# Editing a two-helix minibinder against a Pseudomonas short-chain dehydrogenase

The starting design was a 66-residue minibinder, two helices joined by a loop, lying against a mostly helical surface of a short-chain dehydrogenase from an unclassified Pseudomonas. All structures and outcomes here were computed, and none was measured in the lab.

Target sequence: MDYKTPSTRYIPLSNTCTQLPVVLIDSKAPLKDLHAFADLRFRQATAFLDSLAHMRPGDVDDRDLSAMASQAYALMQEGCDVNQVIERRLAESC

Starting binder: MKKRLDKIKKEIRSAIKDYRKARKELKKSPDLFFEEFQKASKARRKVVKLLLELLKALEEIKKENS

This is the structural model for those sequences.
Amino acid sequence: MDYKTPSTRYIPLSNTCTQLPVVLIDSKAPLKDLHAFADLRFRQATAFLDSLAHMRPGDVDDRDLSAMASQAYALMQEGCDVNQVIERRLAESC
Amino acid sequence: MKKRLDKIKKEIRSAIKDYRKARKELKKSPDLFFEEFQKASKARRKVVKLLLELLKALEEIKKENS
Repeated sequence: MDYKTPSTRYIPLSNTCTQLPVVLIDSKAPLKDLHAFADLRFRQATAFLDSLAHMRPGDVDDRDLSAMASQAYALMQEGCDVNQVIERRLAESC
Repeated sequence: MKKRLDKIKKEIRSAIKDYRKARKELKKSPDLFFEEFQKASKARRKVVKLLLELLKALEEIKKENS
């Protein structure tokens, strides 16, 4: 309940499979730390995607390619969730 | 199907290049300047959209091969 109200400190990740969220974003953390967390995931995901996008036909099985792309997407989702918190805080400061 | 994957891969490479450019400009900005953050966010969202298209195309290929 407390984590779902507007302006609450702890924001759940967007994609949980549990009744209650297990991982929460601290929306009051220093902006530089929130950005570093999200930025790392974007950099890792884009580097991985860049590699996938340069692979030749037949270099990898389609099932393996799908699993790799899904991992990149998971990193992107975590980064996006944190970036939404950053966007909200930056918009409030204007 | 192979032509569709090749097209999506080309678009992903282009979107990553755009994102990396926008990220570099954001890194130069002090204190996560809002306008530069928004530009990087827009470029990032395009990469995510294309990644979803790739996953969808791969699922369709999986159905055809089973």

The binder's first helix laid Ile16 and Tyr19 against the target helix running through Phe42, Thr46 and Leu49, while its Arg20 and Arg23 formed salt bridges with target Asp50 and Asp39. The second helix presented a long, largely hydrophobic stripe, from binder Phe34 and Phe37 near target Leu90 to binder Leu58 near target Leu65.

## The stripe along the second helix

The first mutant combined F37I and V47K, and predicted affinity decreased sharply. Binder Phe37 had rested on target Asn83, Ile86, Glu87 and Leu90, and binder Val47 on target Met76. The mutant could not be placed reliably, so its new contacts were unknown. Losing a broad aromatic face and putting a charge against methionine were both plausible costs, but they could not be separated.

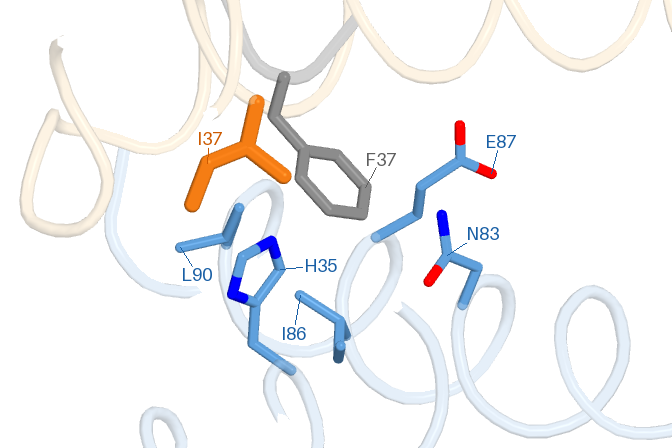
F37I, with the mutant overlaid on the earlier pose, showing the old side chain in gray, the new one in orange, and target His35, Asn83, Ile86, Glu87 and Leu90 in blue. Here and below, any dashes link polar atoms that lie close in one sampled model; only those that persist from model to model count as bonds in the text.

With L52K alone, the modelled interaction got weaker. Binder Leu52 had leaned on target Tyr73, and the lysine still did, so the contacts did not explain the loss. Possibly a branched leucine covered the ring better than a flexible chain with a charged tip.

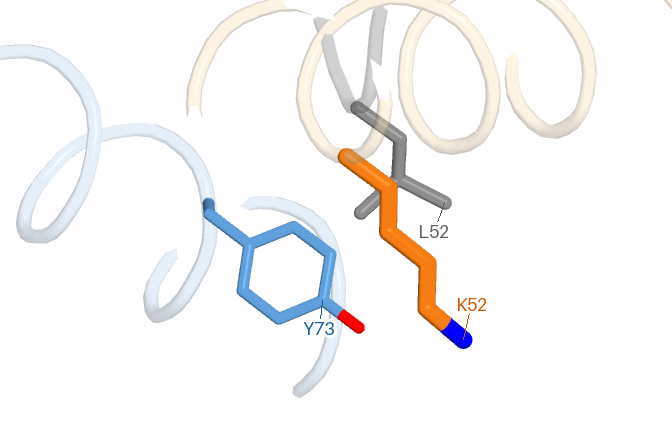
L52K beside target Tyr73.

Pairing F37E with R44Q was expected to reduce affinity greatly. Binder Phe37 had covered the patch around target Ile86 and Leu90, and binder Arg44 had lain against target Phe42; no dependable pose emerged for the mutant. Glutamate would have brought a negative charge onto a partly nonpolar patch beside target Glu87, a likely mismatch, although R44Q may also have contributed.

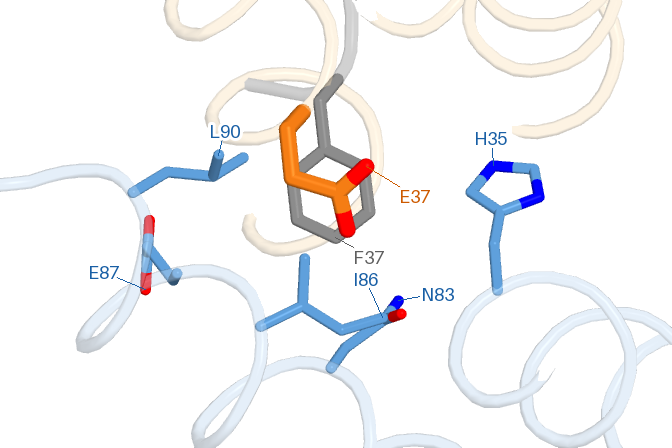
F37E with target His35, Asn83, Ile86, Glu87 and Leu90.

The edits L32I and V48L together made the modelled interaction much weaker. In the binder's loop, Ile32 kept the contact with target His35 but lost Leu31. Binder Leu48 retained valine's partners, target Tyr73 and Met76, and added Gln77 and Cys80, while binder Ile16 came away from target Asp50. The larger side chain may have disturbed how the helices sat, or the loop edit may have been responsible. Either way, chemically conservative swaps were not necessarily harmless.

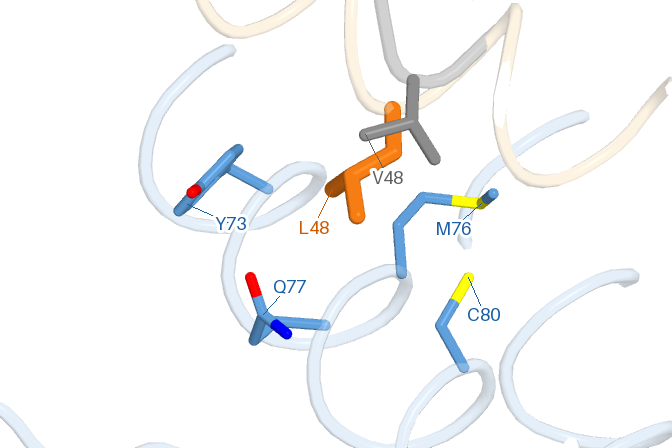
V48L among target Tyr73, Met76, Gln77 and Cys80.

Predicted affinity was essentially unchanged by R45Q with L51M. Binder Gln45 had no stable partner in place of arginine's salt bridge to target Glu87. Binder Met51 stayed on target Leu49, Ala69 and Tyr73, trading Ala72 for Met76. The hydrogen bond from binder Ser41 to target Glu87 also went, as did the contact of binder Val48 with target Tyr73. Those polar links to Glu87 thus looked dispensable, unless methionine made up for them. Neither edit was kept.

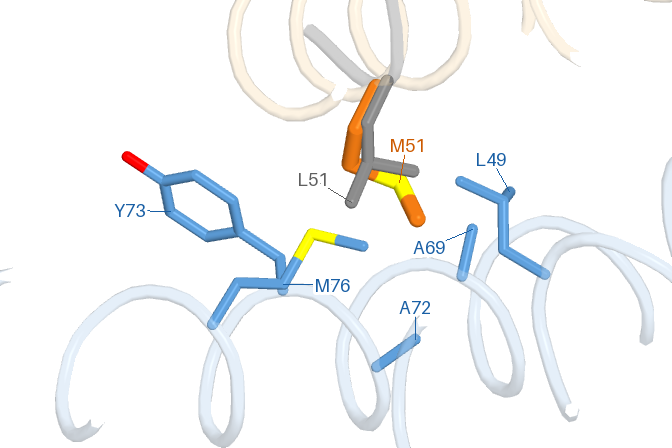
L51M among target Leu49, Ala69, Ala72, Tyr73 and Met76.

## Around target Leu49

The single edit I12K caused a large decrease in predicted affinity. Binder Ile12 had only grazed target Leu49 and Ala53, yet with lysine there the binder had no trustworthy placement. The isoleucine may have helped seal a nonpolar edge or hold the binder's helices together, jobs that suit a charged residue poorly.

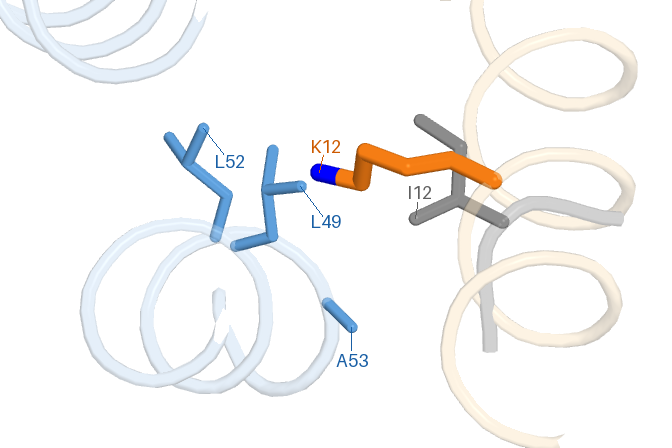
I12K near target Leu49, Leu52 and Ala53.

When L51K was tried, the modelled interaction got far weaker. Binder Leu51 had sat among target Leu49, Ala69, Ala72 and Tyr73, and the mutant's position was too uncertain to assign contacts. Since the similarly flexible methionine had been tolerated here, the likely problem was burying a charge, which means stripping away its water with no acidic partner to compensate.

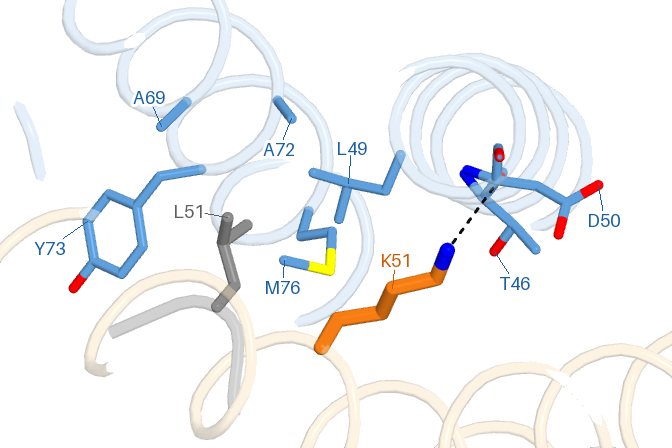
L51K with surrounding target residues, including Leu49, Ala69, Ala72, Tyr73 and Met76.

## The patch at target His35 and Asp39

A mutant carrying R23N and L32V was expected to reduce affinity severely. Binder Arg23 had paired with target Asp39 and lain along target Arg43, while binder Leu32 had touched target Leu31 and His35. Both replacements were shorter and may have fallen short of those partners, but there was no reliable pose to check.

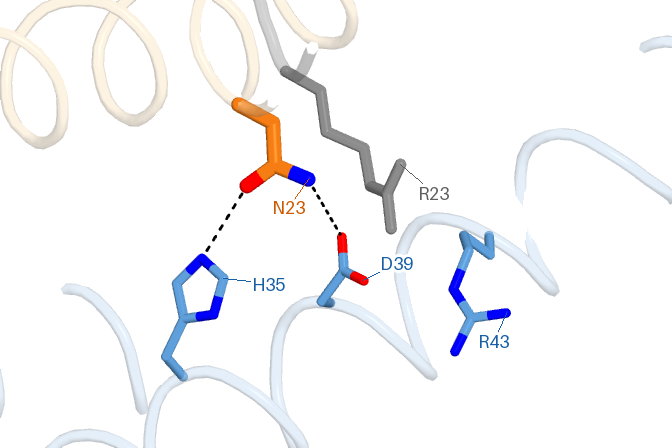
R23N with target His35, Asp39 and Arg43.

R23V by itself decreased predicted affinity steeply. Binder Val23 made no lasting contact with the target, so the salt bridge to Asp39 was gone. Binder Ile16 also lost target Asp50, and binder Leu51 shifted from target Ala69 to Met76. Arginine's reach and charge apparently outweighed any repulsion from the nearby target Arg43.

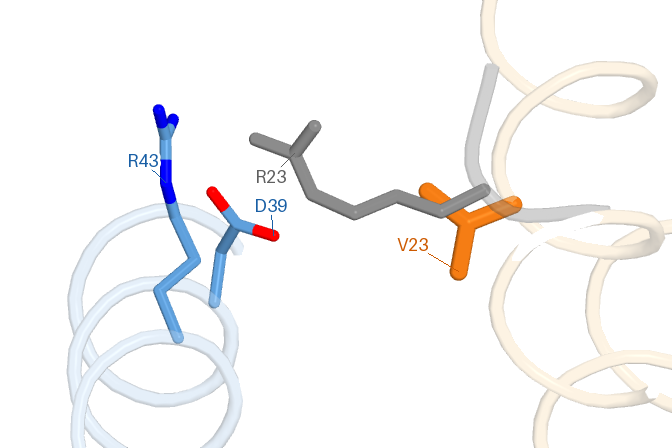
R23V opposite target Asp39 and Arg43.

With A40Y, predicted affinity increased. Binder Ala40 had had no consistent partner, whereas the tyrosine settled against target His35 and hydrogen-bonded to target Asp39. It probably filled unused space, its ring and hydroxyl suiting a patch that was both aromatic and polar. This mutant replaced the starting design as the best design so far, and later edits were made on it.

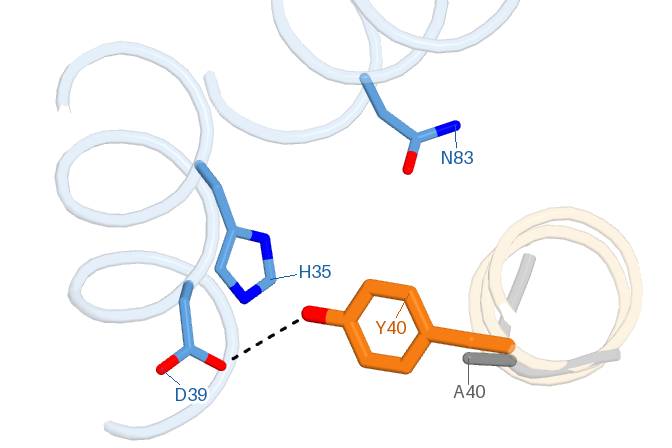
A40Y with target His35, Asp39 and Asn83.

## The first helix and the end near target Pro57 and Asp62

Adding D6L and Y19F left the modelled interaction about as strong as before. Binder Leu6 lost aspartate's faint contact with target Pro57, while binder Phe19 lay on target Phe42 and Thr46 just as tyrosine had, suggesting that the ring mattered more than the hydroxyl. Elsewhere, binder Tyr40 gained target Phe42, and binder Ile12, Arg44 and Val48 lost target Ala53, Asn83 and Phe42, respectively. The edits were not carried forward.

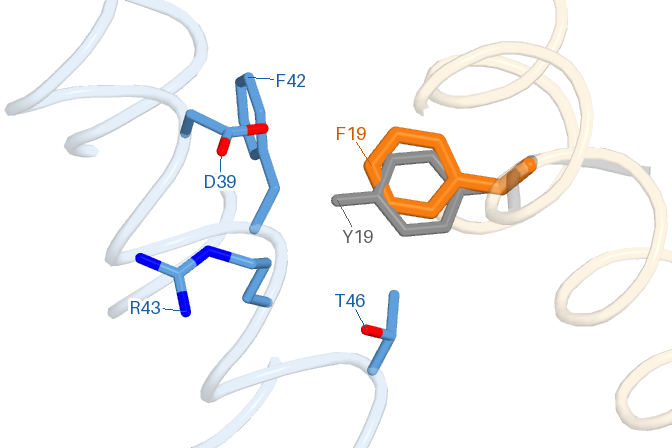
Y19F with target Asp39, Phe42, Arg43 and Thr46.

R13H together with R20S produced a large drop in predicted affinity. Binder Arg13 had covered target Ala53 and His54 and hydrogen-bonded to the Ala53 backbone, and binder Arg20 had paired with target Asp50. Neither replacement held on to the target. Binder Lys9 also lost target Ala53 and its hydrogen bond to the Met55 backbone, and binder Ile12 left target Leu49. This stretch of helix seemed to have loosened, though neither edit could be blamed alone.

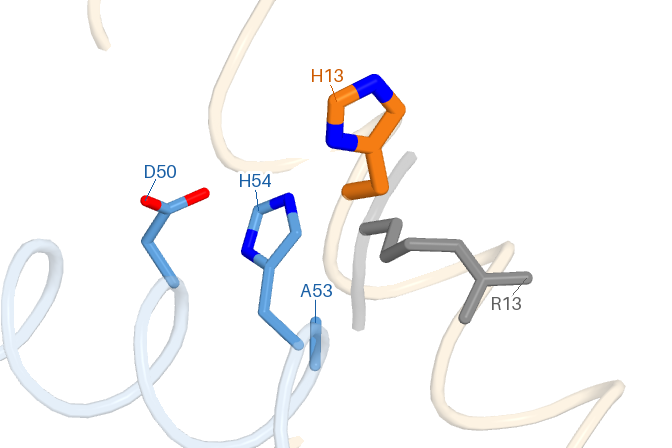
R13H near target Asp50, Ala53 and His54.

The modelled interaction got weaker with Y40D and L58M. Binder Asp40 gave up target His35 and Asp39 and merely brushed Asn83, while binder Met58 kept target Leu65 and Ser66 but lost Asp62. Binder Arg44 found a salt bridge to target Asp39 and a hydrogen bond to the Ala38 backbone, but binder Lys9 lost target Ala53 and Met55, and binder Ile12 lost target Leu49. The result fitted the earlier benefit of tyrosine, without ruling out a cost from methionine.

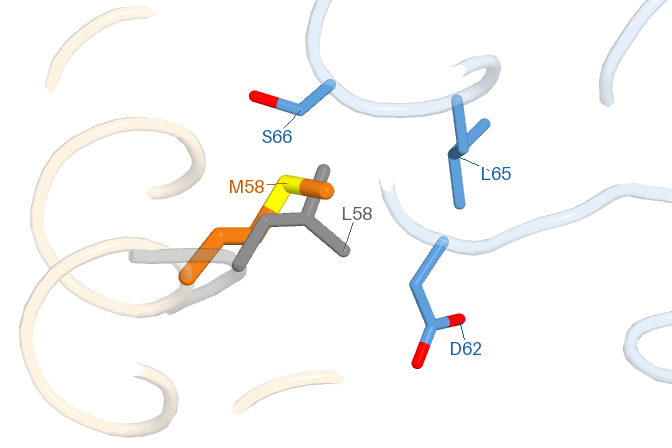
L58M beside target Asp62, Leu65 and Ser66.

The combination of D6E and R13I was expected to enhance affinity. Binder Glu6, one carbon longer than aspartate, turned a glancing contact with target Pro57 into proper packing. Binder Ile13 still covered target Ala53 and His54, though without arginine's hydrogen bond to the backbone. Nonpolar coverage therefore seemed sufficient there, but the gain could have come from either edit. Both joined A40Y in the best design so far.

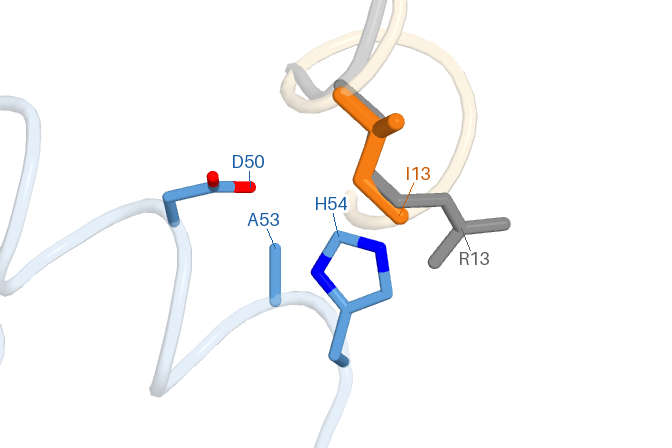
R13I near target Asp50, Ala53 and His54.

For I12Q with L58N, predicted affinity decreased greatly. Binder Ile12 had by now been resting on target Leu49 and Ala53, and glutamine only skimmed Leu49. Binder Asn58 exchanged leucine's packing on target Asp62, Leu65 and Ser66 for a hydrogen bond to the Asp62 backbone. Binder Arg23 gained packing on target Asp39, but binder Glu6 lost target Pro57, and binder Lys9 lost target Ala53 and Met55. Polar amides appeared to be a poor substitute for hydrophobic surface at one or both positions.

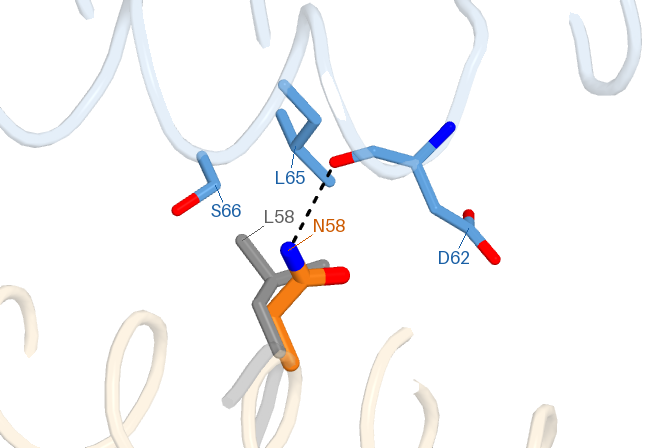
L58N beside target Asp62, Leu65 and Ser66.

## The middle of the second helix

With R44A and L51I, the modelled interaction got stronger. In the best design so far, binder Arg44 had touched target Phe42, Cys80 and Asn83 and formed a salt bridge with Glu87; alanine kept only Phe42. Binder Ile51 retained target Leu49, Ala69, Ala72 and Tyr73 and added Met76.

Neighbouring contacts changed too. Binder Lys27 gained a hydrogen bond to target His35, and binder Tyr40 and Ser41 came against target Phe42 and Asn83, respectively. Binder Ile12 lost target Leu49 and Ala53, and binder Val48 lost target Phe42. Removing a bulky arginine may have let its neighbours settle closer, or isoleucine may have fitted the pocket better. The edits were tested only together, and both were kept.

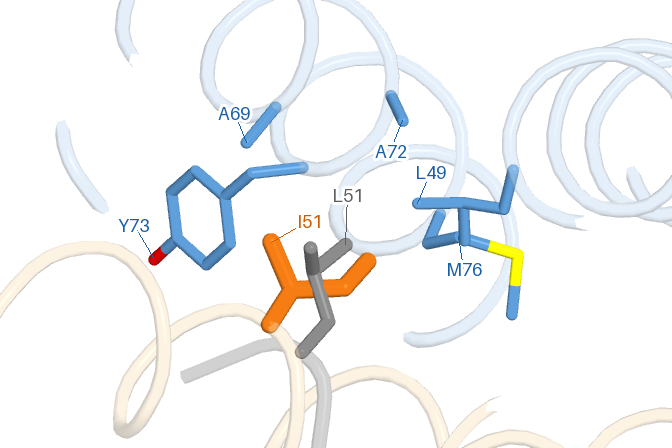
L51I among target Leu49, Ala69, Ala72, Tyr73 and Met76.

## The interface as a whole

That mutant was the best design overall. It carried D6E, R13I, A40Y, R44A and L51I, and its predicted affinity was far higher than the starting design's, with a confidently modelled interface.

Final binder: MKKRLEKIKKEIISAIKDYRKARKELKKSPDLFFEEFQKYSKAARKVVKLILELLKALEEIKKENS

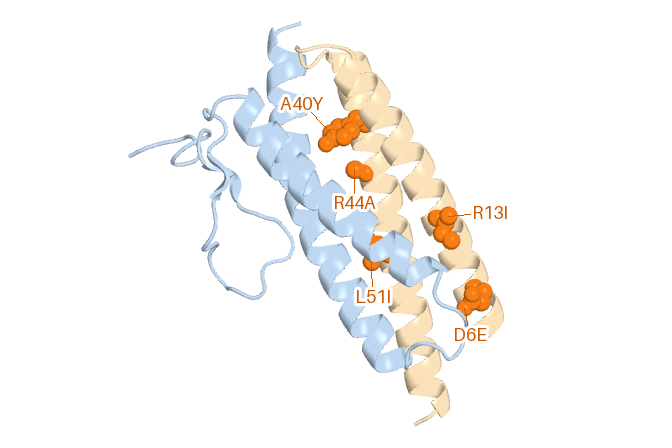
The final complex, with the target in pale blue, the binder in pale orange, and side chains that differ from the start as orange spheres.

The predictions favored a hydrophobic stripe along the binder's second helix. Position 51 suited an uncharged, nonpolar side chain in the pocket between target Leu49 and Tyr73, and position 52 did better with leucine than lysine. Binder Phe37, Val47, Val48 and Leu58, along with Leu32 in the loop, looked worth keeping, although each was only changed alongside another edit. Tyrosine at binder position 40, reaching target His35 and Asp39, was the one gain traced to a single edit.

On the binder's first helix, the predictions favored Arg23 opposite target Asp39 and a hydrophobic residue at position 12, even where it made little direct contact. Paired edits gave more tentative support to an aromatic ring at binder position 19, arginine at 20 facing target Asp50, and Glu6 with Ile13 near target Pro57 and Ala53.

The changes to avoid, on these predictions, were charged or polar side chains at the nonpolar positions and shorter replacements for binder Arg23. Salt bridges were not all alike: the one to target Asp39 appeared important, whereas those from binder Arg44 or Arg45 to target Glu87 could be given up alongside a hydrophobic swap at position 51, and a small alanine was enough at position 44.